# Side-chain substitutions in a minibinder against a bacterial DUF5666 protein

The site on this bacterial DUF5666 domain-containing protein posed a mixed chemical problem. Aromatic rings lay among histidines, charged side chains and exposed loop backbone, so a binder had to cover nonpolar surface while compensating polar groups for the water they lost.

Target sequence: MRILINCLTLLGLITHVMNADAHHSFAAEFSYELFGTKEGEVVEVHYVNPHTRVFIAVTNENGEKEIWDAQTHAVTTLLRAGWRRDTLKVGERITLQGNLGLENSRKLWIRTMTLENGTVITPDS

Starting 90-residue minibinder: LERQIRRTRRIADILWYQKQIVEQAYRRVSGRYRALYRANGGGMTPEMRRLARIIAFHEYLLEVLDRQINQAERRLRRLYQLLRILRANQ

Predicted starting complex, target first:
């Protein structure tokens, strides 16, 4: 299935967007071009609709701990990817790969999450 | 290649906008449902049953939009990757 073919199924949605110049987008918070990997300890998990967020403590180049706000989709989407409420625990070391937030905002949109036990979860699949 | 990137970004932007509209509606309906739940001591009313159906519909829409967004953004990642390769070879 191609994105272009999906545009035909989105035709009705496109008509809703023609008056939408002032509305938010992914690119308002995240870079489509900057992709990164962050590894750290889970500090907090907000497993809720409409967005799930994971906060991890990442050690930076200076040895300092920084809190990264890693975001992903709605709970129902995560369930299809094998990510349940108890999949991720506070204190677990994980690796996140994804699109980085703009202007060094310490945000990441999760494309791949690797759990401490090596399990790989891809919310965008 | 740059034309394909621009088109795919436009599609992703449209999908994200539609998702944010659904998210806003979801928050309003969920908030009203919780308020009624508290006001009725945890009992279910006809309005709460209607709201539950609306909530479920919005959860379905979020899932559909998430899948379409993921498809568009996977294509965009591939296109940017190709662009980097082409520029590095020049």
């Amino acid at each position: 299935m191609r994105i272009l073919i999906n545009c035909l199924t989105l035709l009705g949605l496109i008509t809703h967007v023609m008056n939408a110049d002032a509305h938010h987008s992914f690119a308002a918070e995240f870079s489509y071009e900057l992709f990164g990997t962050k590894e750290g300890e889970v500090v907090e998990v907000h497993y809720v609709n409409p967005h799930t967020r994971v906060f991890i403590a990442v050690t930076n180049e200076n040895g300092e701990k920084e809190i990264w706000d890693a975001q992903t989709h709605a709970v129902t989407t995560l369930l299809r990817a094998g990510w349940r409420r108890d999949t991720l625990k506070v204190g677990e070391r994980i690796t996140l790969q994804g699109n980085l937030g703009l202007e060094n905002s310490r945000k990441l949109w999760i494309r791949t999450m690797t759990l401490e036990n090596g399990t790989v979860i891809t919310p965008d699949s | 290649l740059e034309r394909q990137i621009r088109r795919t970004r436009r599609i992703a932007d449209i999908l994200w906008y539609q998702k944010q509209i659904v998210e806003q509606a979801y928050r309003r309906v969920s908030g009203r449902y919780r308020a009624l739940y508290r006001a009725n001591g945890g009992g279910m009313t006809p309005e709460m049953r209607r709201l539950a159906r609306i909530i479920a519909f919005h959860e379905y829409l979020l899932e559909v939009l998430d899948r379409q967004i993921n498809q568009a953004e996977r294509r965009l990642r591939r296109l940017y990757q190709l662009l980097r390769i082409l520029r590095a070879n020049q």

All structures and outcomes here were predicted rather than measured, and real binding may differ. The binder met the target with two helices. Each design in this ranked series was made from the running best and compared with it, and substitutions were carried forward only where stated.

## p.Trp16Val

The main predicted effect of p.Trp16Val was a weaker interaction with the target. In helix 1, the tryptophan had rested against target Phe26 and Trp109, whereas the variant could not be placed reliably. Valine was probably too small to replace an indole against these rings.

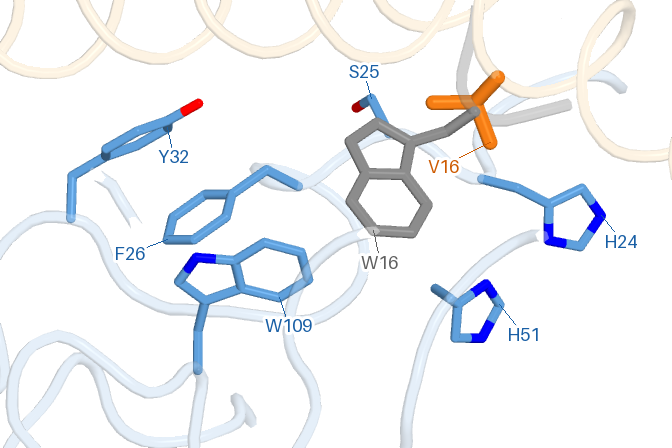
The p.Trp16Val site, with the old side chain in gray, the new one in orange and target residues, including Phe26 and Trp109, in blue. The close-ups each come from a single predicted structure, whose polar contacts are dashed; the text goes by what most predictions agree on, which may be fewer bonds.

## p.Glu59Lys

Upon p.Glu59Lys, the complex was predicted to form less readily. The helix 2 glutamate had hydrogen-bonded to target Asn49, and the variant's placement was uncertain. Lysine reverses the charge and cannot accept a hydrogen bond, either of which may have mattered.

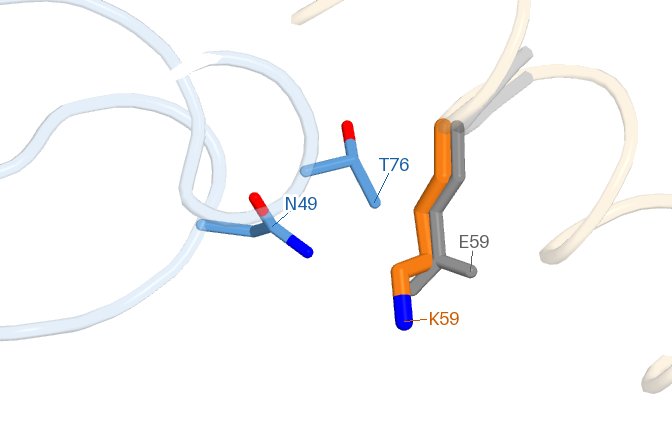
Binder p.Glu59Lys overlaid on the earlier pose, beside target Asn49 and Thr76.

## p.Tyr17Gly and p.Asp66Glu

Against the target, the design with p.Tyr17Gly and p.Asp66Glu was predicted to perform far better than the running best, and both were carried forward. In helix 1, glycine gave up the tyrosine's contact with target His23 and only grazed His24. In helix 2, glutamate kept the aspartate's hydrogen bonds to target Thr77 and the Ala74 backbone, lost the one to His73, and packed against Ala74 as well as His73. Its longer reach may have suited the site, but neither substitution was tested alone.

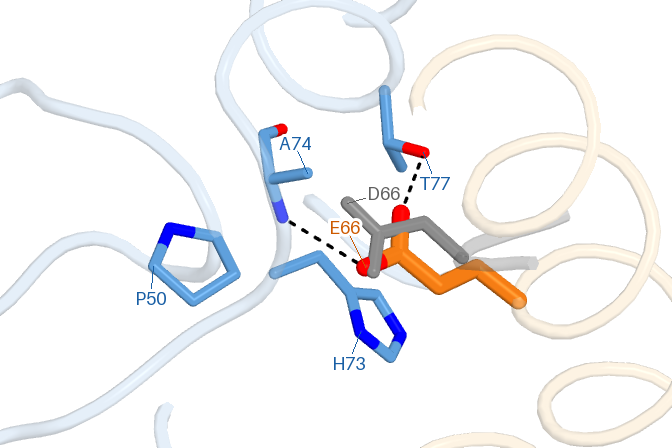
Binder p.Asp66Glu among target Pro50, His73, Ala74 and Thr77.

## p.Asp13Leu

With p.Asp13Leu introduced, the predicted affinity fell. The helix 1 aspartate had lain against target Ser25, which leucine scarcely reached, and binder Glu63 lost contact with target Thr76. A bulky hydrocarbon may have been a poor neighbor for the polar serine.

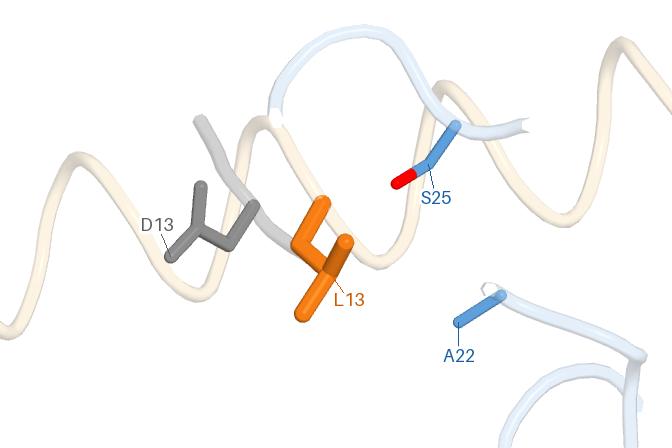
Binder p.Asp13Leu near target Ala22 and Ser25.

## p.Asn70Asp

Making p.Asn70Asp sent predicted binding sharply down. The helix 2 asparagine had hydrogen-bonded to target His73 and lain against Asp124; no dependable arrangement emerged for the variant. Aspartate has nearly the same shape, which suggested that the cost came from losing a hydrogen-bond donor or placing like charge beside target Asp124.

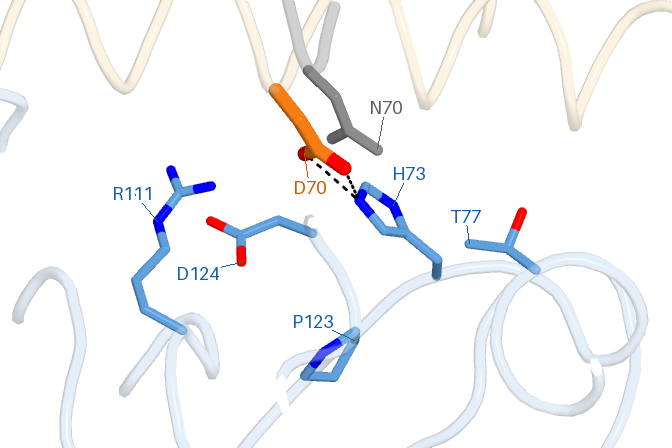
Binder p.Asn70Asp with target His73, Pro123 and Asp124.

## p.Trp16Phe and p.Asn70Arg

The expectation from modelling was that p.Trp16Phe with p.Asn70Arg greatly weakened binding. Binder Trp16 had contacted target Ser25, Phe26 and Trp109, while binder Asn70 had engaged target His73 and Asp124. The new complex was too uncertain to interpret, and the smaller ring, the long cation or both could have been responsible.

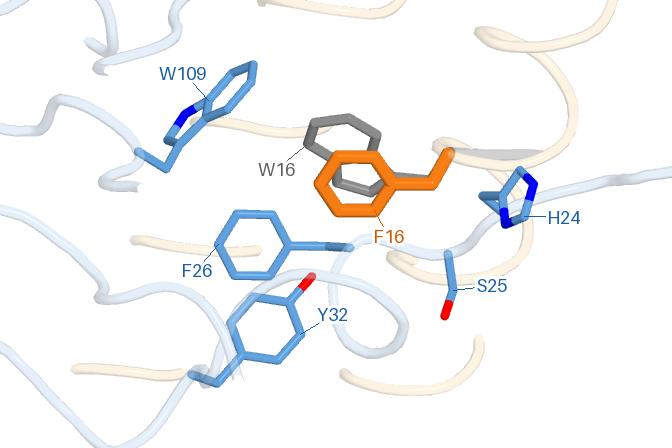
Binder p.Trp16Phe overlaid on the earlier pose, near target Ser25, Phe26 and Trp109.

## p.Tyr80Lys

The notable consequence of p.Tyr80Lys was a much weaker predicted interaction. Late in helix 2, the tyrosine had leaned on target Tyr32 and Glu33. Lysine might in principle have paired with that glutamate, but the variant found no convincing position, suggesting that ring packing was worth more than complementary charge.

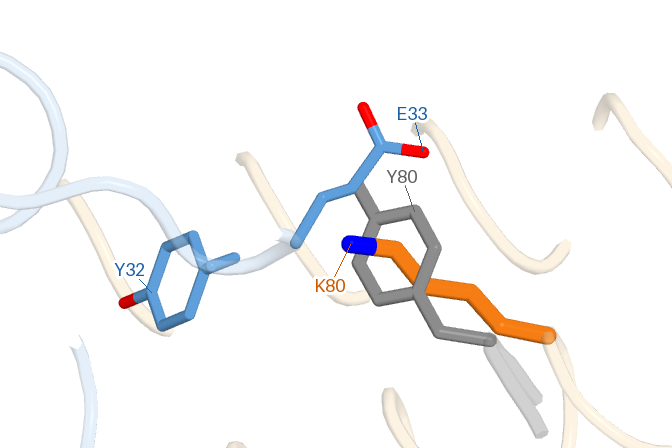
Binder p.Tyr80Lys overlaid on the earlier pose, beside target Tyr32 and Glu33.

## p.Asp13Thr

Upon p.Asp13Thr, the modelled complex formed about as readily, and aspartate was retained. Threonine preserved the contact with target Ser25. Taken with the leucine result, this suggested that a small polar side chain sufficed here, with or without charge.

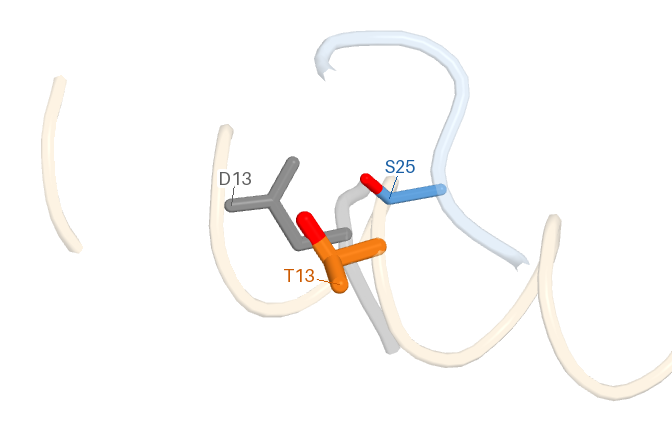
Binder p.Asp13Thr next to target Ser25.

## p.Ile69His and p.Tyr80Arg

The design combining p.Ile69His and p.Tyr80Arg performed far worse than the running best in the prediction. In helix 2, Ile69 had only brushed target His73, while Tyr80 had covered target Tyr32 and Glu33. The variant's contacts could not be assigned. The result echoed lysine at position 80, although the new histidine may have contributed.

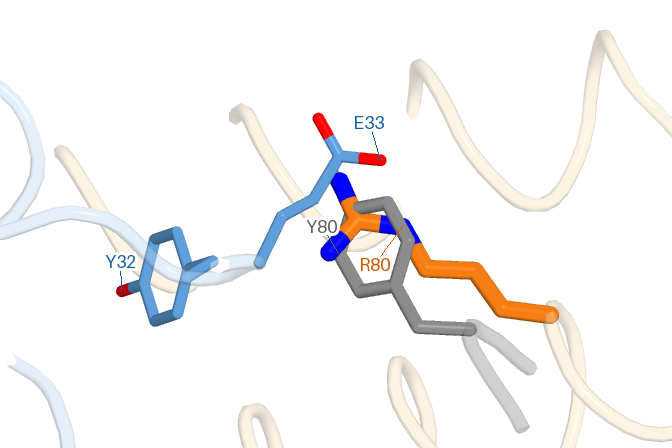
Binder p.Tyr80Arg overlaid on the earlier pose, with target Tyr32 and Glu33.

## p.Leu76Gly

With p.Leu76Gly introduced, the computed affinity fell steeply. Glycine removed the leucine's packing against target Tyr32 and may also have loosened helix 2. Hydrogen bonds from binder Lys19 to target His73 and from binder Glu73 to target Tyr32 disappeared. New contacts, including a salt bridge between binder Arg9 and target Glu33, evidently did not compensate.

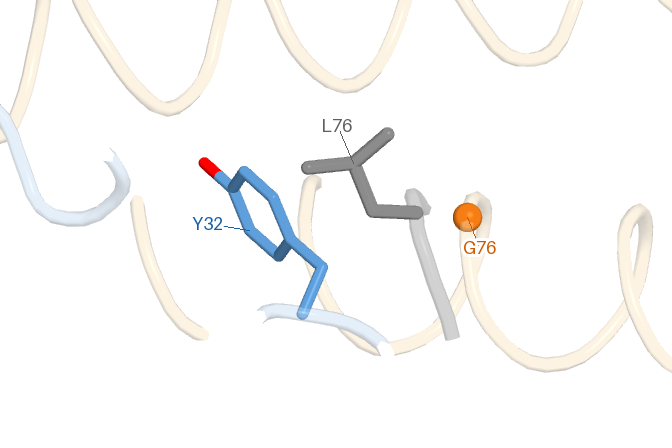
Binder p.Leu76Gly beside target Tyr32.

## p.Glu73Val

When p.Glu73Val was made, predicted binding dropped markedly. The helix 2 glutamate had packed against target Tyr32 and Arg111, forming a hydrogen bond with the first and a salt bridge with the second. Valine kept only the packing against Arg111, and the binder shifted, bringing its Ala12 and Asp13 against target Tyr32. The short, branched side chain probably could not span the gap.

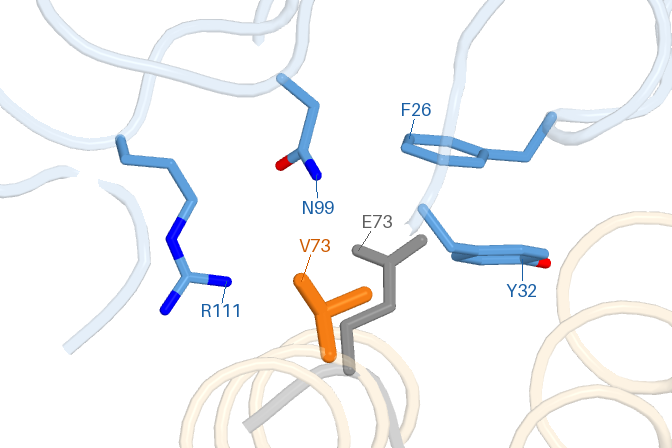
Binder p.Glu73Val among target Phe26, Tyr32, Asn99 and Arg111.

## p.Gln20Tyr

Modelling suggested that p.Gln20Tyr strengthened binding, and this design became the running best. The helix 1 glutamine had touched target His24 and hydrogen-bonded to its backbone. Tyrosine kept the packing without that bond, and the binder settled differently. A broad ring may have suited the histidine, though the repositioning could also have helped.

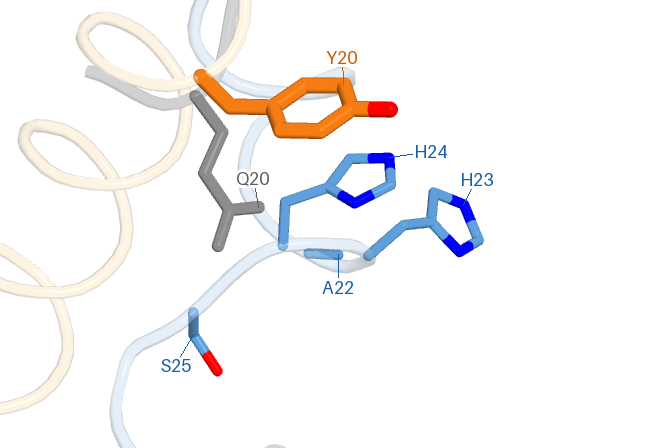
Binder p.Gln20Tyr alongside target Ala22, His23, His24 and Ser25.

## p.Tyr20Leu and p.Tyr80Ala

The central result for p.Tyr20Leu with p.Tyr80Ala was a greatly weakened interaction in the model. One tyrosine had met target His24 and the other target Tyr32 and Glu33. Without them the binder had no well-defined placement. Lost aromatic surface was a plausible cause, but the cost could not be divided between the sites.

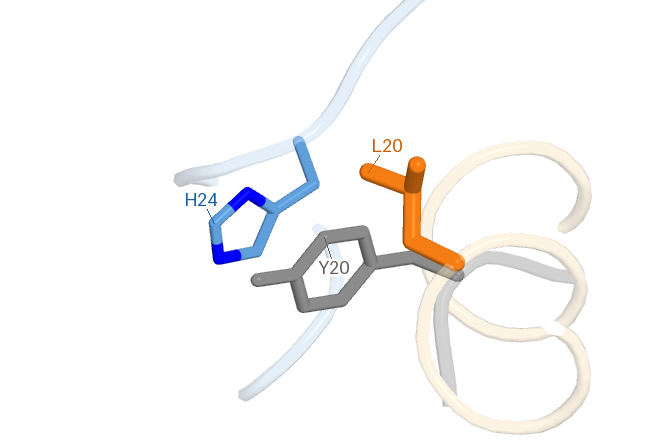
Binder p.Tyr20Leu overlaid on the earlier pose, next to target His24.

## p.Trp16Phe

Upon p.Trp16Phe alone, the complex was expected to form far less readily. Tryptophan's contacts with target Ser25, Phe26 and Trp109 gave way to an unresolved interface. Since valine had also fared worse, the position appeared to need the size or shape of the indole, beyond simple hydrophobicity or aromaticity.

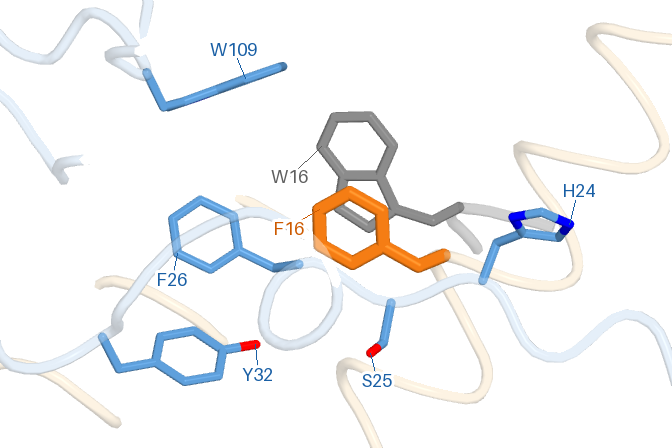
Binder p.Trp16Phe with target Ser25, Phe26, Tyr32 and Trp109.

## p.Lys19Val and p.Tyr26Trp

Against the target, the design with p.Lys19Val and p.Tyr26Trp was computed to perform far worse than the running best. Both positions lay in helix 1. Valine lost the lysine's hydrogen bond to target His73, and tryptophan kept the tyrosine's contact with target Asn49 but not Pro50. Binder Leu62 also parted from target Ala74. Either substitution could have accounted for the decline.

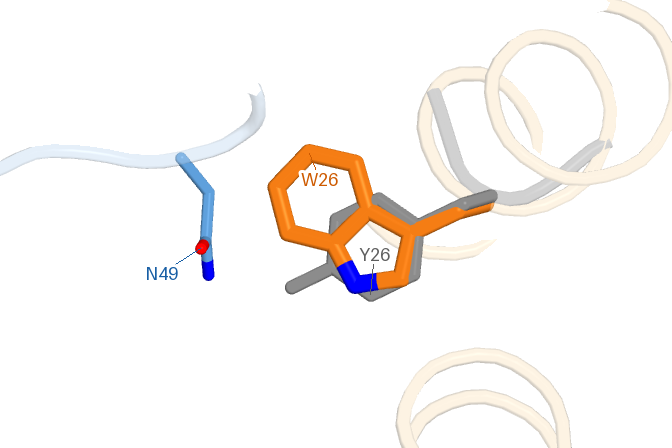
Binder p.Tyr26Trp beside target Asn49, with the old binder overlaid on the new pose.

## p.Arg10Leu

With p.Arg10Leu introduced, the predicted affinity held roughly steady, and arginine was retained. Neither side chain at this helix 1 position made a persistent target contact, which probably explained why losing the charge mattered little.

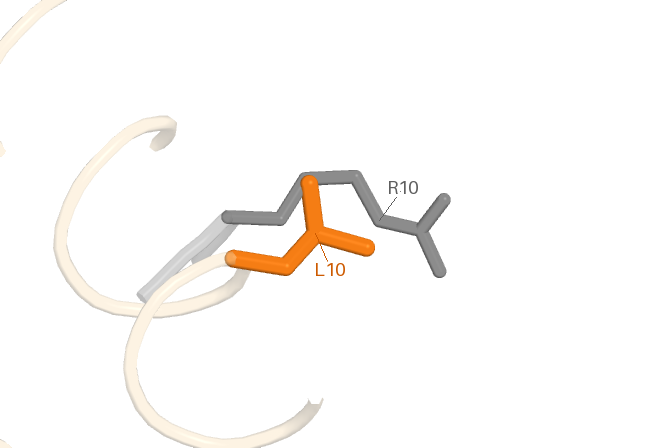
Binder p.Arg10Leu, with no target residue close enough to be drawn.

## p.Glu73Met

Making p.Glu73Met raised predicted binding, and the substitution was carried forward. Methionine gave up the hydrogen bond to target Tyr32 and the salt bridge to Arg111, but packed against target Phe26 and Tyr32 and hydrogen-bonded to Arg111 through its own backbone. Binder Ala12 and Asp13 gained contacts with target Tyr32, while binder Arg77 lost its salt bridge to target Asp124. Similar Tyr32 gains had accompanied valine, so methionine's long, flexible reach to the rings seemed the better explanation.

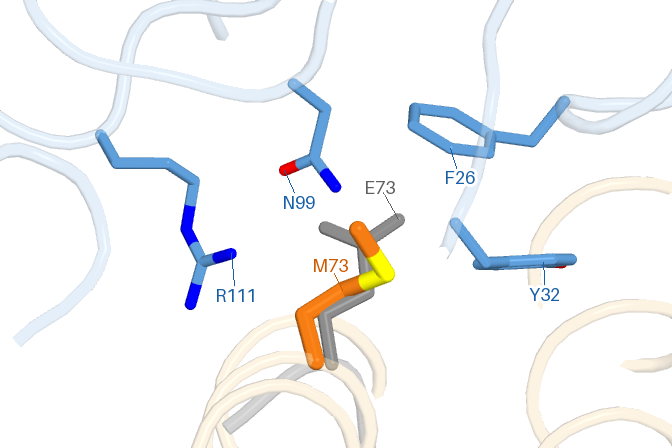
Binder p.Glu73Met among target Phe26, Tyr32, Asn99 and Arg111.

## p.Glu66Arg and p.Arg74Ala

The expectation for p.Glu66Arg with p.Arg74Ala was much weaker binding. In helix 2, Arg66 lost the glutamate's hydrogen bonds to target Ala74 and Thr77 and lay near the like charge of target Arg80. It bonded instead to the backbone of target Asp124, a contact that binder position 74 lost as alanine. The binder shifted, and its Tyr26 left target Asn49 and Pro50. Repulsion may have contributed, but the substitutions were not separated.

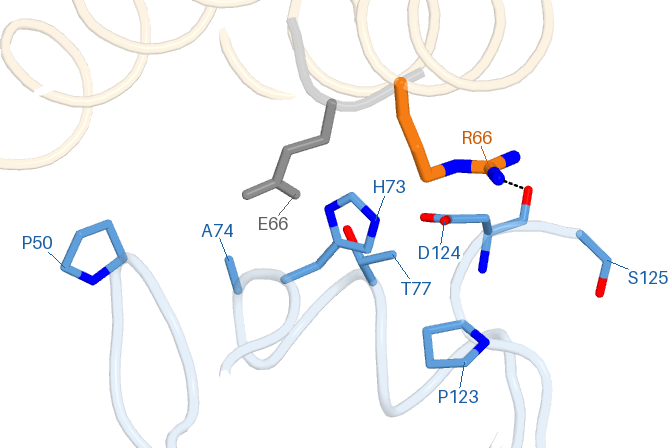
Binder p.Glu66Arg with target His73, Ala74, Thr77 and Asp124.

## p.Gln18Phe

The point of note for p.Gln18Phe was that it left the predicted interaction about the same, so glutamine was retained. The helix 1 glutamine had touched target Leu13 and Ile14, whereas phenylalanine made no lasting contact despite these hydrophobic neighbors. That packing apparently contributed little.

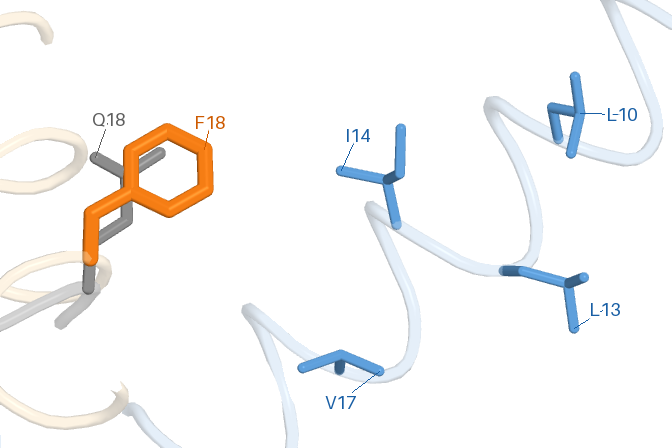
Binder p.Gln18Phe near target Leu10, Leu13, Ile14 and Val17.

## p.Tyr17Gly, p.Gln20Tyr, p.Asp66Glu and p.Glu73Met together

The best design overall carried these four substitutions. It ranked far above the starting design, and its interface was predicted with confidence.

Final sequence: LERQIRRTRRIADILWGQKYIVEQAYRRVSGRYRALYRANGGGMTPEMRRLARIIAFHEYLLEVLERQINQAMRRLRRLYQLLRILRANQ

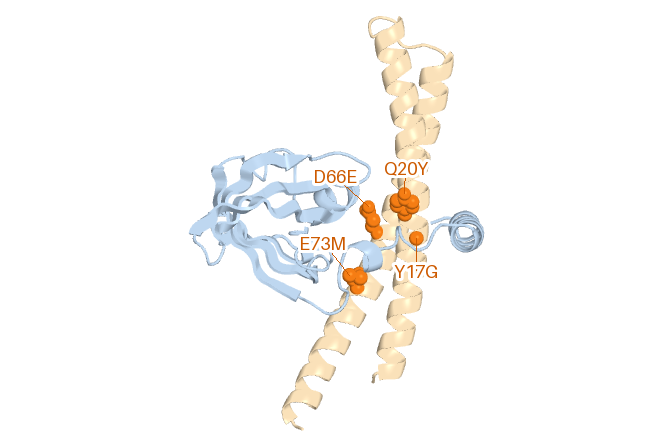
The whole final complex, with the target in pale blue, the binder in pale orange and side chains that differ from the start as orange spheres.

## What the target wanted from a binder

The predictions favored broad packing over the target's aromatic residues. Binder Trp16 covered target Phe26, Tyr32 and Trp109, while binder Met73, Leu76 and Tyr80 converged on target Tyr32. At binder position 73, a long, flexible nonpolar side chain outranked a salt-bridging glutamate, and at position 20 tyrosine outranked glutamine against target His24.

The polar part of the site favored matched hydrogen-bond partners: binder Glu59 for target Asn49, and neutral Asn70 for target His73 beside the acidic Asp124. Binder Glu66, facing target Ala74 and Thr77, was supported only by paired substitutions, as were binder Gly17, Lys19, Tyr26 and Arg74. Binder position 13 suited small polar residues, and positions 10 and 18 each tolerated the hydrophobic replacement tried.

The changes to avoid in the binder, according to these predictions, were a smaller side chain at 16, leucine at 13, lysine at 59, aspartate at 70, a short branched residue at 73, glycine at 76, and a flexible cation in place of the ring at 80.